# Substitutions in an antibody Fv modelled against a putative snRNP Sm-like protein

Target, a putative snRNP Sm-like protein from the TACK group: MSEPATQQLMDSSFGKTVLLVLKGGKTIRGLLKNYDIYLNVVLENAEEVSQDGKSRDLGTIVVRGDNIVIVSPVAQG

Starting Fv: VH: QVQLVQSGSELKKPGASVRISCKASGYTFTEHETNWVRQAPGQGLEWMGWIFALLGRSTYAQAFTGRFVFSLDTSVNTAYLQINSLEAGDTAVYYCARDLEGHVGALGYWGQGTLVTVSS VL: QSALTQPPSASGSPGQSVTISCTGTSSNIGRYDYVSWYQQHPGSAPKLIIYEVSKRPSGVPDRFSGSKSGNTASLTVSGLQAEDEADYYCSSLAPGQRLVFGGGTKLTVL

The site spans a helix bearing D11, a loop residue, F14, and a strand surface that includes K33, N34, Y35, V42 and E44. In the starting design, VH covers most of the strand surface, while VL reaches D11 and shares F14 with VH. Binder residues are labelled VH or VL, and unlabelled residues belong to the target. Numbering is sequential along each chain.

All structures and binding outcomes here are computed predictions, not measurements. Each trial modifies the template, meaning the best design so far, and is compared with it.

## Trial 1: VH H32R + VH E33Y

The first pair tested is VH H32R + VH E33Y, and predicted binding worsens sharply. In CDR-H1, VH H32 only grazes E44, whereas VH E33 forms a salt bridge with K33 and a hydrogen bond to N34. The variant has no reliable bound structure. Added bulk or positive charge near K33 could be responsible, but the two effects cannot be separated.

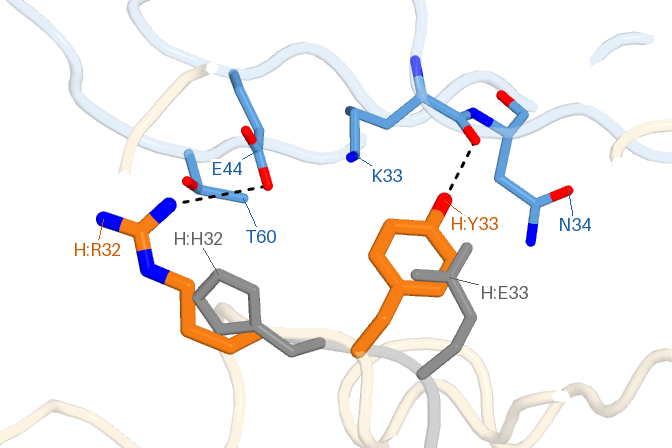
VH H32R + VH E33Y near K33, N34, E44 and T60, with old side chains in gray, new ones in orange and target residues in blue. Each close-up shows one of several predicted models, with close polar atoms joined by dashes; the text follows the consensus of the predictions, so the two can differ.

## Trial 2: VH G102K + VL Y32Q

With VH G102K + VL Y32Q applied, predicted binding is greatly reduced. In the template, the backbone of VH G102 in CDR-H3 hydrogen-bonds to E44, and VL Y32 in CDR-L1 both hydrogen-bonds to D11 and rests against it. Lysine might complement E44, yet no dependable complex emerges, and either substitution could be the cause.

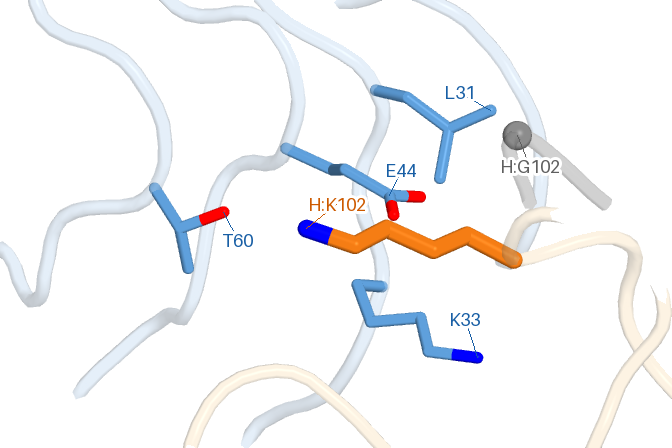
VH G102K, laid onto the template's pose, with L31, K33, E44 and T60.

## Trial 3: VL R31K

VL R31K is predicted to be strongly affinity-lowering. VL R31, in CDR-L1, forms a salt bridge with D11 on the helix. Lysine keeps the charge, but the binder can no longer be placed with confidence. This suggests that the reach or the two-pronged hydrogen bonding of arginine matters here.

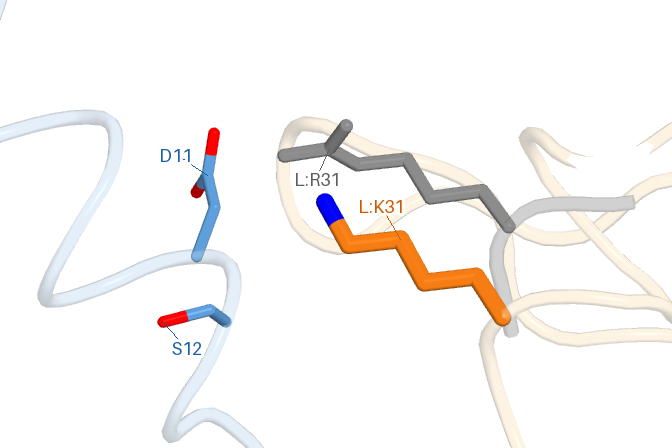
VL R31K beside D11 and S12.

## Trial 4: VH S58P + VH V104P

The VH S58P + VH V104P variant looks, in the model, like a much worse binder than the template. VH S58 in CDR-H2 has no persistent target contact, while VH V104 in CDR-H3 lies against F14 and G15. The variant's pose is uncertain. Proline restricts the backbone and removes an amide hydrogen, so either loop may be distorted.

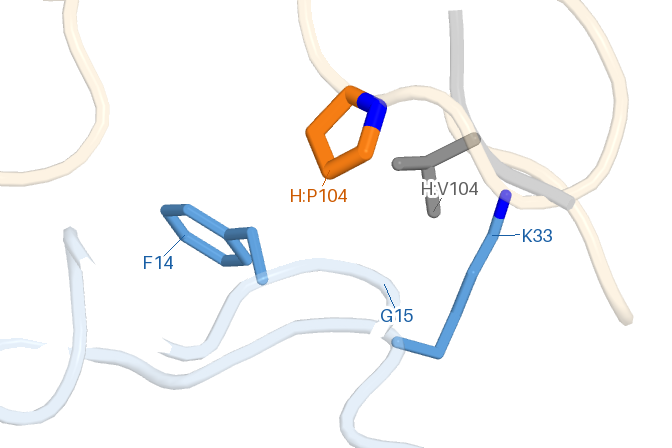
VH V104P with F14, G15 and K33.

## Trial 5: VH R57F

Carrying VH R57F, the Fv is predicted to bind far more weakly. VH R57, in CDR-H2, hydrogen-bonds to N34 and the Y35 backbone and lies along Y35 and D36. Phenylalanine offers a packing surface but cannot make those bonds, which probably explains why no convincing complex forms.

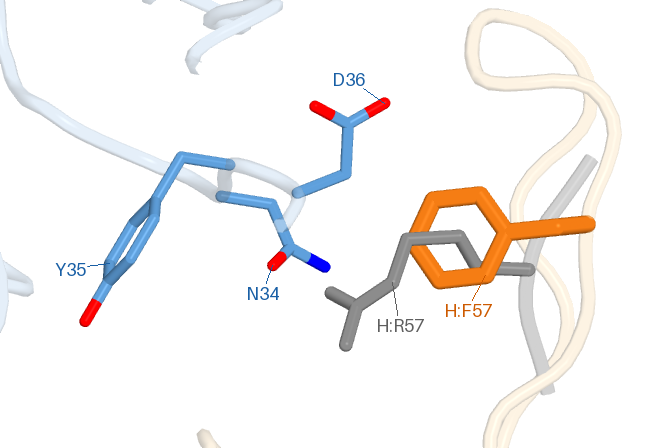
VH R57F with N34, Y35 and D36.

## Trial 6: VL Q97W

Predicted binding after VL Q97W is much weaker. VL Q97, in CDR-L3, fits against F14 and Y35 and hydrogen-bonds to N34. Tryptophan might seem suited to two aromatic neighbours, but the variant settles into no clear pose. The rigid ring may be unable to reproduce the fit and polar contact of glutamine.

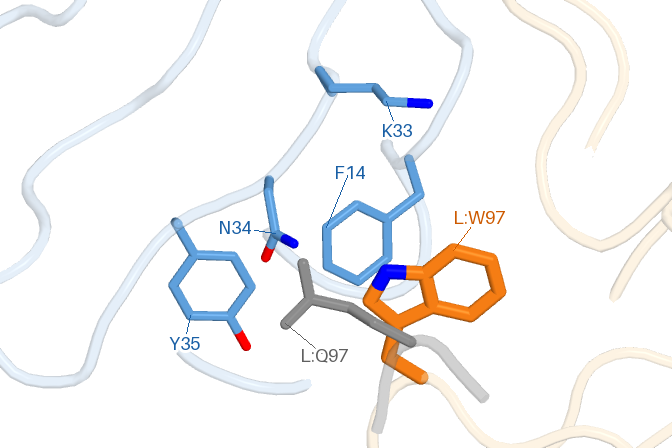
VL Q97W with F14, K33, N34 and Y35.

## Trial 7: VH L54I

The next substitution is VH L54I, and modelled binding worsens markedly. VH L54, in CDR-H2, covers the hydrophobic pair V42 and V62. Isoleucine has the same size and similar hydrophobicity, yet yields no trustworthy complex. Its branch lies closer to the backbone, which may spoil the fit or the loop shape.

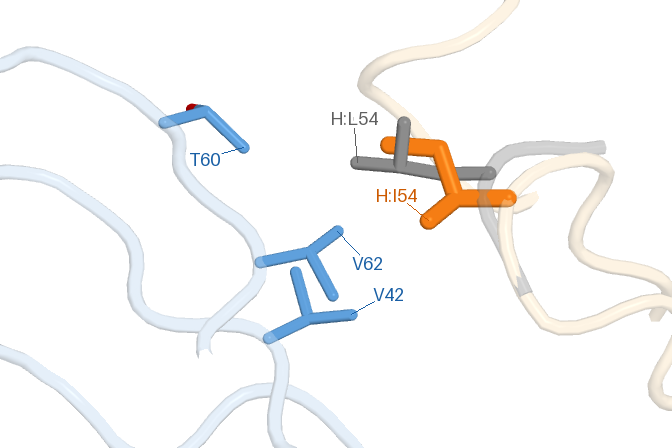
VH L54I with V42, T60 and V62.

## Trial 8: VH E33T + VH F52W

With VH E33T + VH F52W applied, binding is expected to fall steeply. Threonine removes the charge that pairs VH E33 with K33, and tryptophan enlarges VH F52, the CDR-H2 ring that sits on N34 and V42. The variant's placement is unresolved, and the loss cannot be assigned to either change alone.

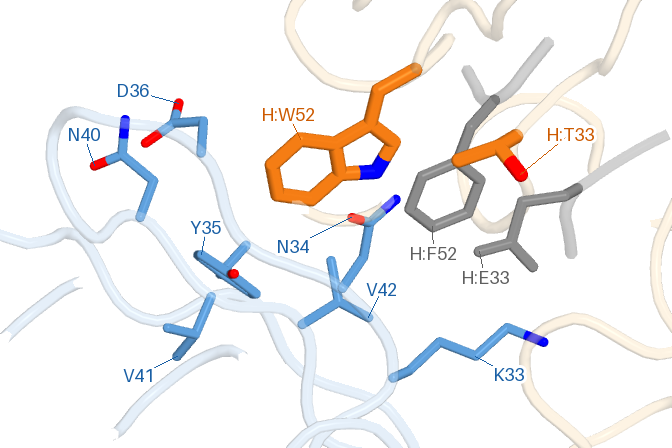
VH E33T + VH F52W with K33, N34, Y35, D36, N40, V41 and V42.

## Trial 9: VH G102H + VL Y32K

VH G102H + VL Y32K is computed to be strongly affinity-lowering. The positions of trial 2 change again, one bonded to E44 and the other to D11. Lysine could in principle pair with D11, but no reliable structure results. Both variants remove the ring of VL Y32, a possible common cause, though both also enlarge VH G102.

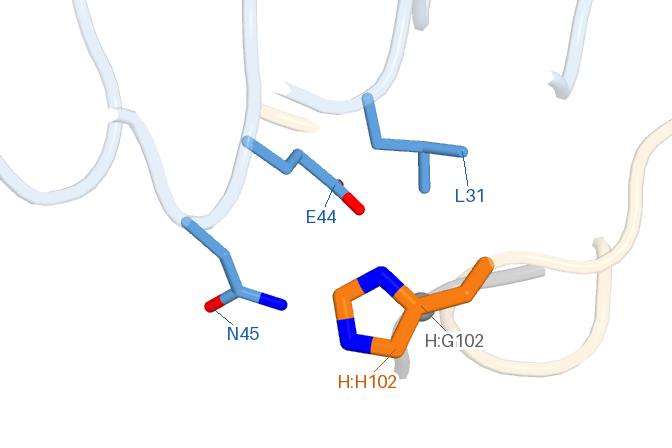
VH G102H with L31, E44 and N45.

## Trial 10: VL L93F

In the prediction, VL L93F looks like a far worse binder than the template. VL L93, in CDR-L3, makes a hydrophobic contact with F14. The larger, flatter phenylalanine leaves the binder without a well-defined position, perhaps because VH V104 and VL Q97 also surround F14 and limit the space.

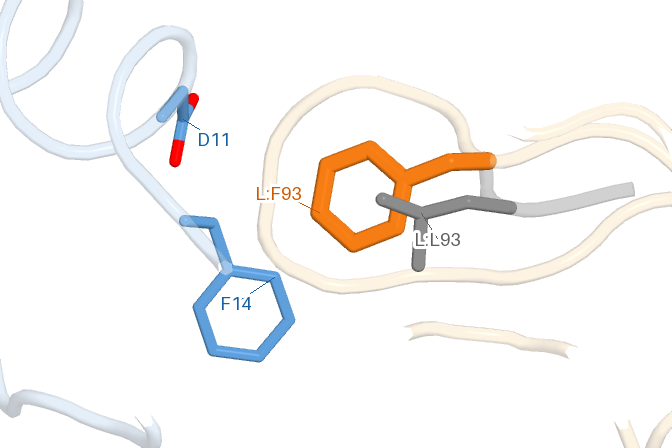
VL L93F with D11 and F14.

## Trial 11: VH E33H

Carrying VH E33H, the Fv is predicted to be a stronger binder than the template. Histidine gives up the salt bridge to K33 but keeps the hydrogen bond to N34, adds one to the K33 backbone, and packs against F14 and K33.

Nearby, VH D99 also loses its salt bridge to K33, while VH F52 now touches K33, VH H103 bonds to it through its backbone, and VL Y34 reaches K16. A compact polar ring apparently gains more through packing and hydrogen bonding than the charge pairs provided. This variant becomes the template.

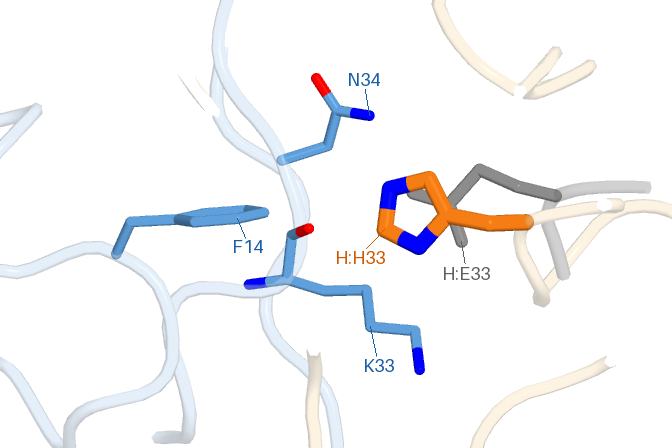
VH E33H with F14, K33 and N34.

## Trial 12: VL L93T

Predicted binding after VL L93T is weaker. The shorter, more polar threonine scarcely reaches F14. VH H33 loses its bond to the K33 backbone, VH F52 loses contact with K33, and VL Q97 trades its bond to N34 for one to the Y35 backbone. Together with trial 10, this suggests that leucine is well matched to the space beside F14.

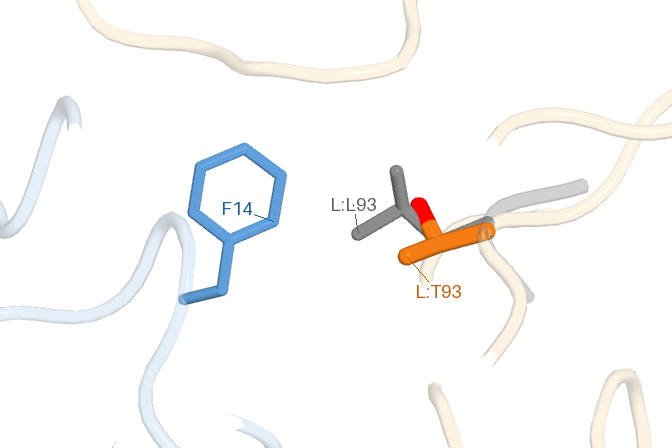
VL L93T beside F14.

## Trial 13: VL Y34H

The substitution here is VL Y34H, and predicted binding improves. Like tyrosine, histidine at this CDR-L1 position hydrogen-bonds to the G15 backbone and contacts K16, but it also packs against G15. The smaller ring may allow a closer approach.

VL Y32 gains a bond to the D11 backbone, and VH E101 gains contact with E44. VH H103 loses its bond to K33, and VL Q97 switches from N34 to the Y35 backbone. The substitution is carried forward alongside VH E33H.

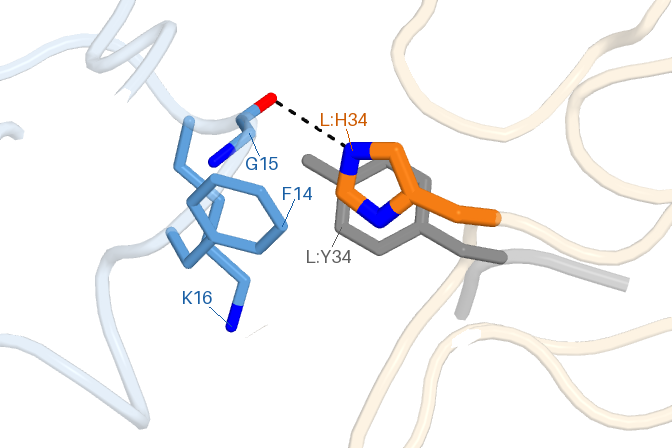
VL Y34H with F14, G15 and K16.

## Trial 14: VH F52R

With VH F52R applied, modelled binding is severely reduced. VH F52 now lies across K33, N34 and V42, and the arginine variant gives no credible complex. A flexible, positive side chain is probably a poor partner for this patch, which combines a lysine with a hydrophobic valine.

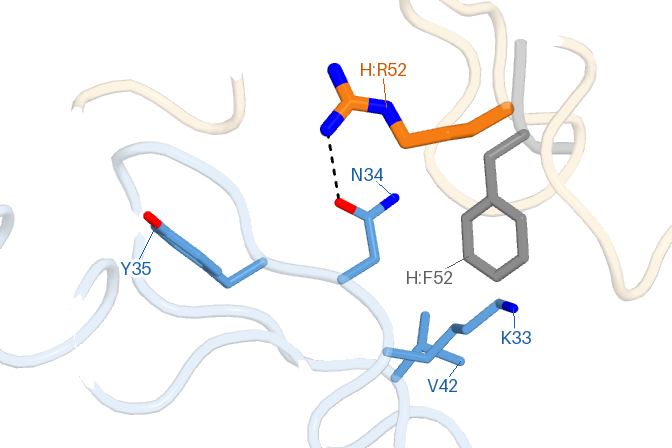
VH F52R with K33, N34, Y35 and V42.

## Trial 15: VH D99S

VH D99S is predicted to be heavily affinity-lowering. In this template, VH D99 in CDR-H3 only brushes K33, so direct contacts do not explain why the variant lacks a dependable pose. The acidic group may still offset the lysine's charge or support the loop.

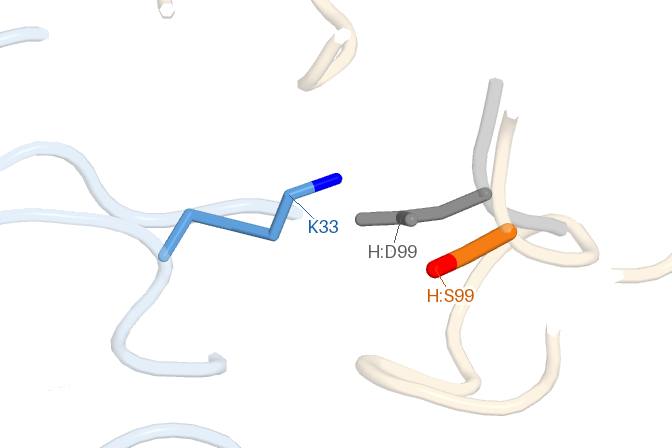
VH D99S near K33.

## Trial 16: VH D99E + VH G102N

The VH D99E + VH G102N variant looks like a better binder than the template in the model. Glutamate, one methylene longer than aspartate, restores a salt bridge to K33, and VH N102 keeps the backbone bond to E44. VH H103 regains its bond to K33, while VH E101 no longer packs against E44.

The salt bridge is a plausible source of the gain, but neither substitution is tested alone. The result does show that VH position 102 need not be glycine. Both substitutions enter the template.

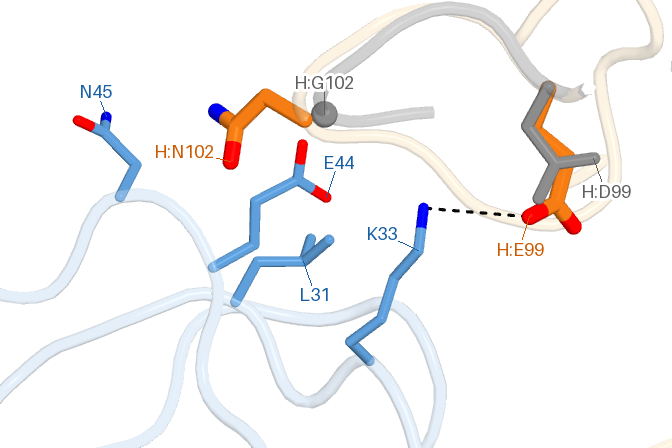
VH D99E + VH G102N with L31, K33, E44 and N45.

## Trial 17: VH E31F

Carrying VH E31F, the Fv is expected to bind about as well as the template. VH E31, in CDR-H1, touches T60 and hydrogen-bonds to it, whereas phenylalanine retains only the packing. That bond appears dispensable, or the ring compensates for it. The template keeps glutamate.

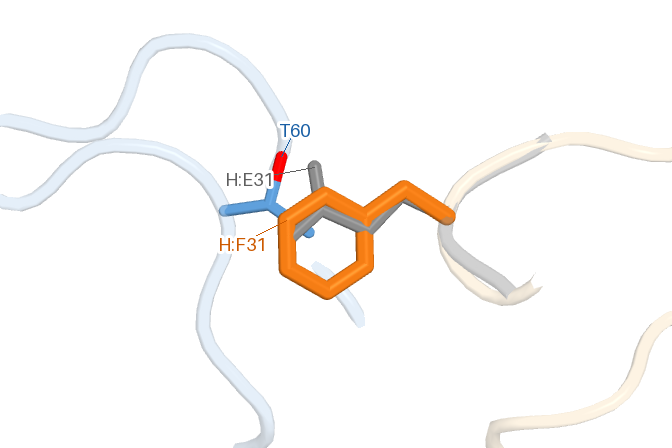
VH E31F beside T60.

## Trial 18: VL Q97L

Predicted binding after VL Q97L is far weaker. In the current template, VL Q97 contacts F14 and Y35 and again hydrogen-bonds to N34. Leucine is similar in size but nonpolar, and the variant cannot be positioned reliably. Taken with trial 6, this points to a need for the glutamine amide.

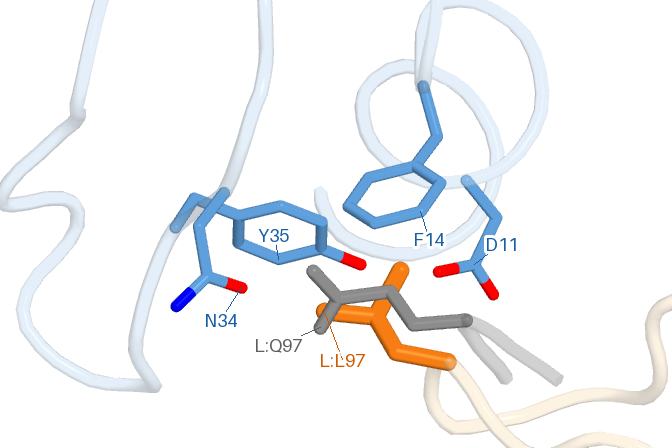
VL Q97L with D11, F14, N34 and Y35.

## Final design

The best design comes from trial 16 and carries VH E33H + VH D99E + VH G102N + VL Y34H. It is predicted to bind far better than the starting Fv, with a confidently modelled interface.

Final Fv: VH: QVQLVQSGSELKKPGASVRISCKASGYTFTEHHTNWVRQAPGQGLEWMGWIFALLGRSTYAQAFTGRFVFSLDTSVNTAYLQINSLEAGDTAVYYCARELENHVGALGYWGQGTLVTVSS VL: QSALTQPPSASGSPGQSVTISCTGTSSNIGRYDHVSWYQQHPGSAPKLIIYEVSKRPSGVPDRFSGSKSGNTASLTVSGLQAEDEADYYCSSLAPGQRLVFGGGTKLTVL

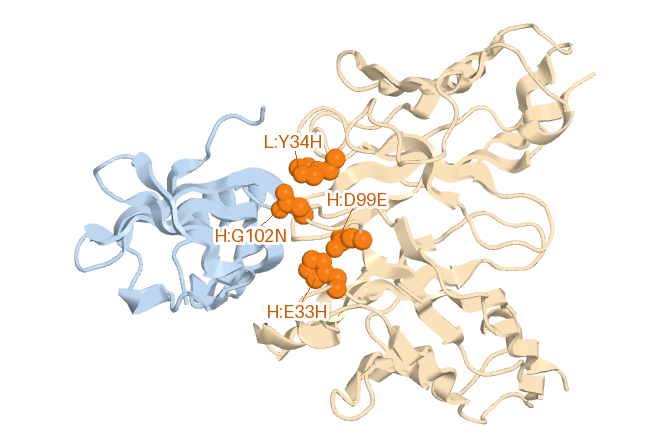
The final complex, with the target in pale blue, the binder in pale orange and side chains that differ from the start as orange spheres.

## What the target asks of a binder

Around K33 and N34, the predictions favor a compact polar ring at VH H33, an aromatic surface at VH F52 and an acid at VH position 99, with glutamate long enough to reach the lysine. VH R57 and VL Q97 supply hydrogen bonds to the N34–Y35 segment that the hydrophobic replacements tested do not make up for.

The nonpolar patches favor closely matched shapes, with VH L54 on V42 and V62, and VL L93 on F14. VH L55 and VH V104 add further packing. At the helix, D11 favors arginine at VL position 31, supported by VL Y32, and the neighbouring G15 and K16 favor histidine over tyrosine at VL position 34. VH position 31 tolerates either glutamate or phenylalanine.

The predictions argue against putting arginine at VH position 52, removing the acid at VH position 99, or enlarging the side chains that meet F14 at VL positions 93 and 97. They also warn against assuming that conservative changes are safe, since lysine for VL R31 and isoleucine for VH L54 each cause a large loss in predicted binding.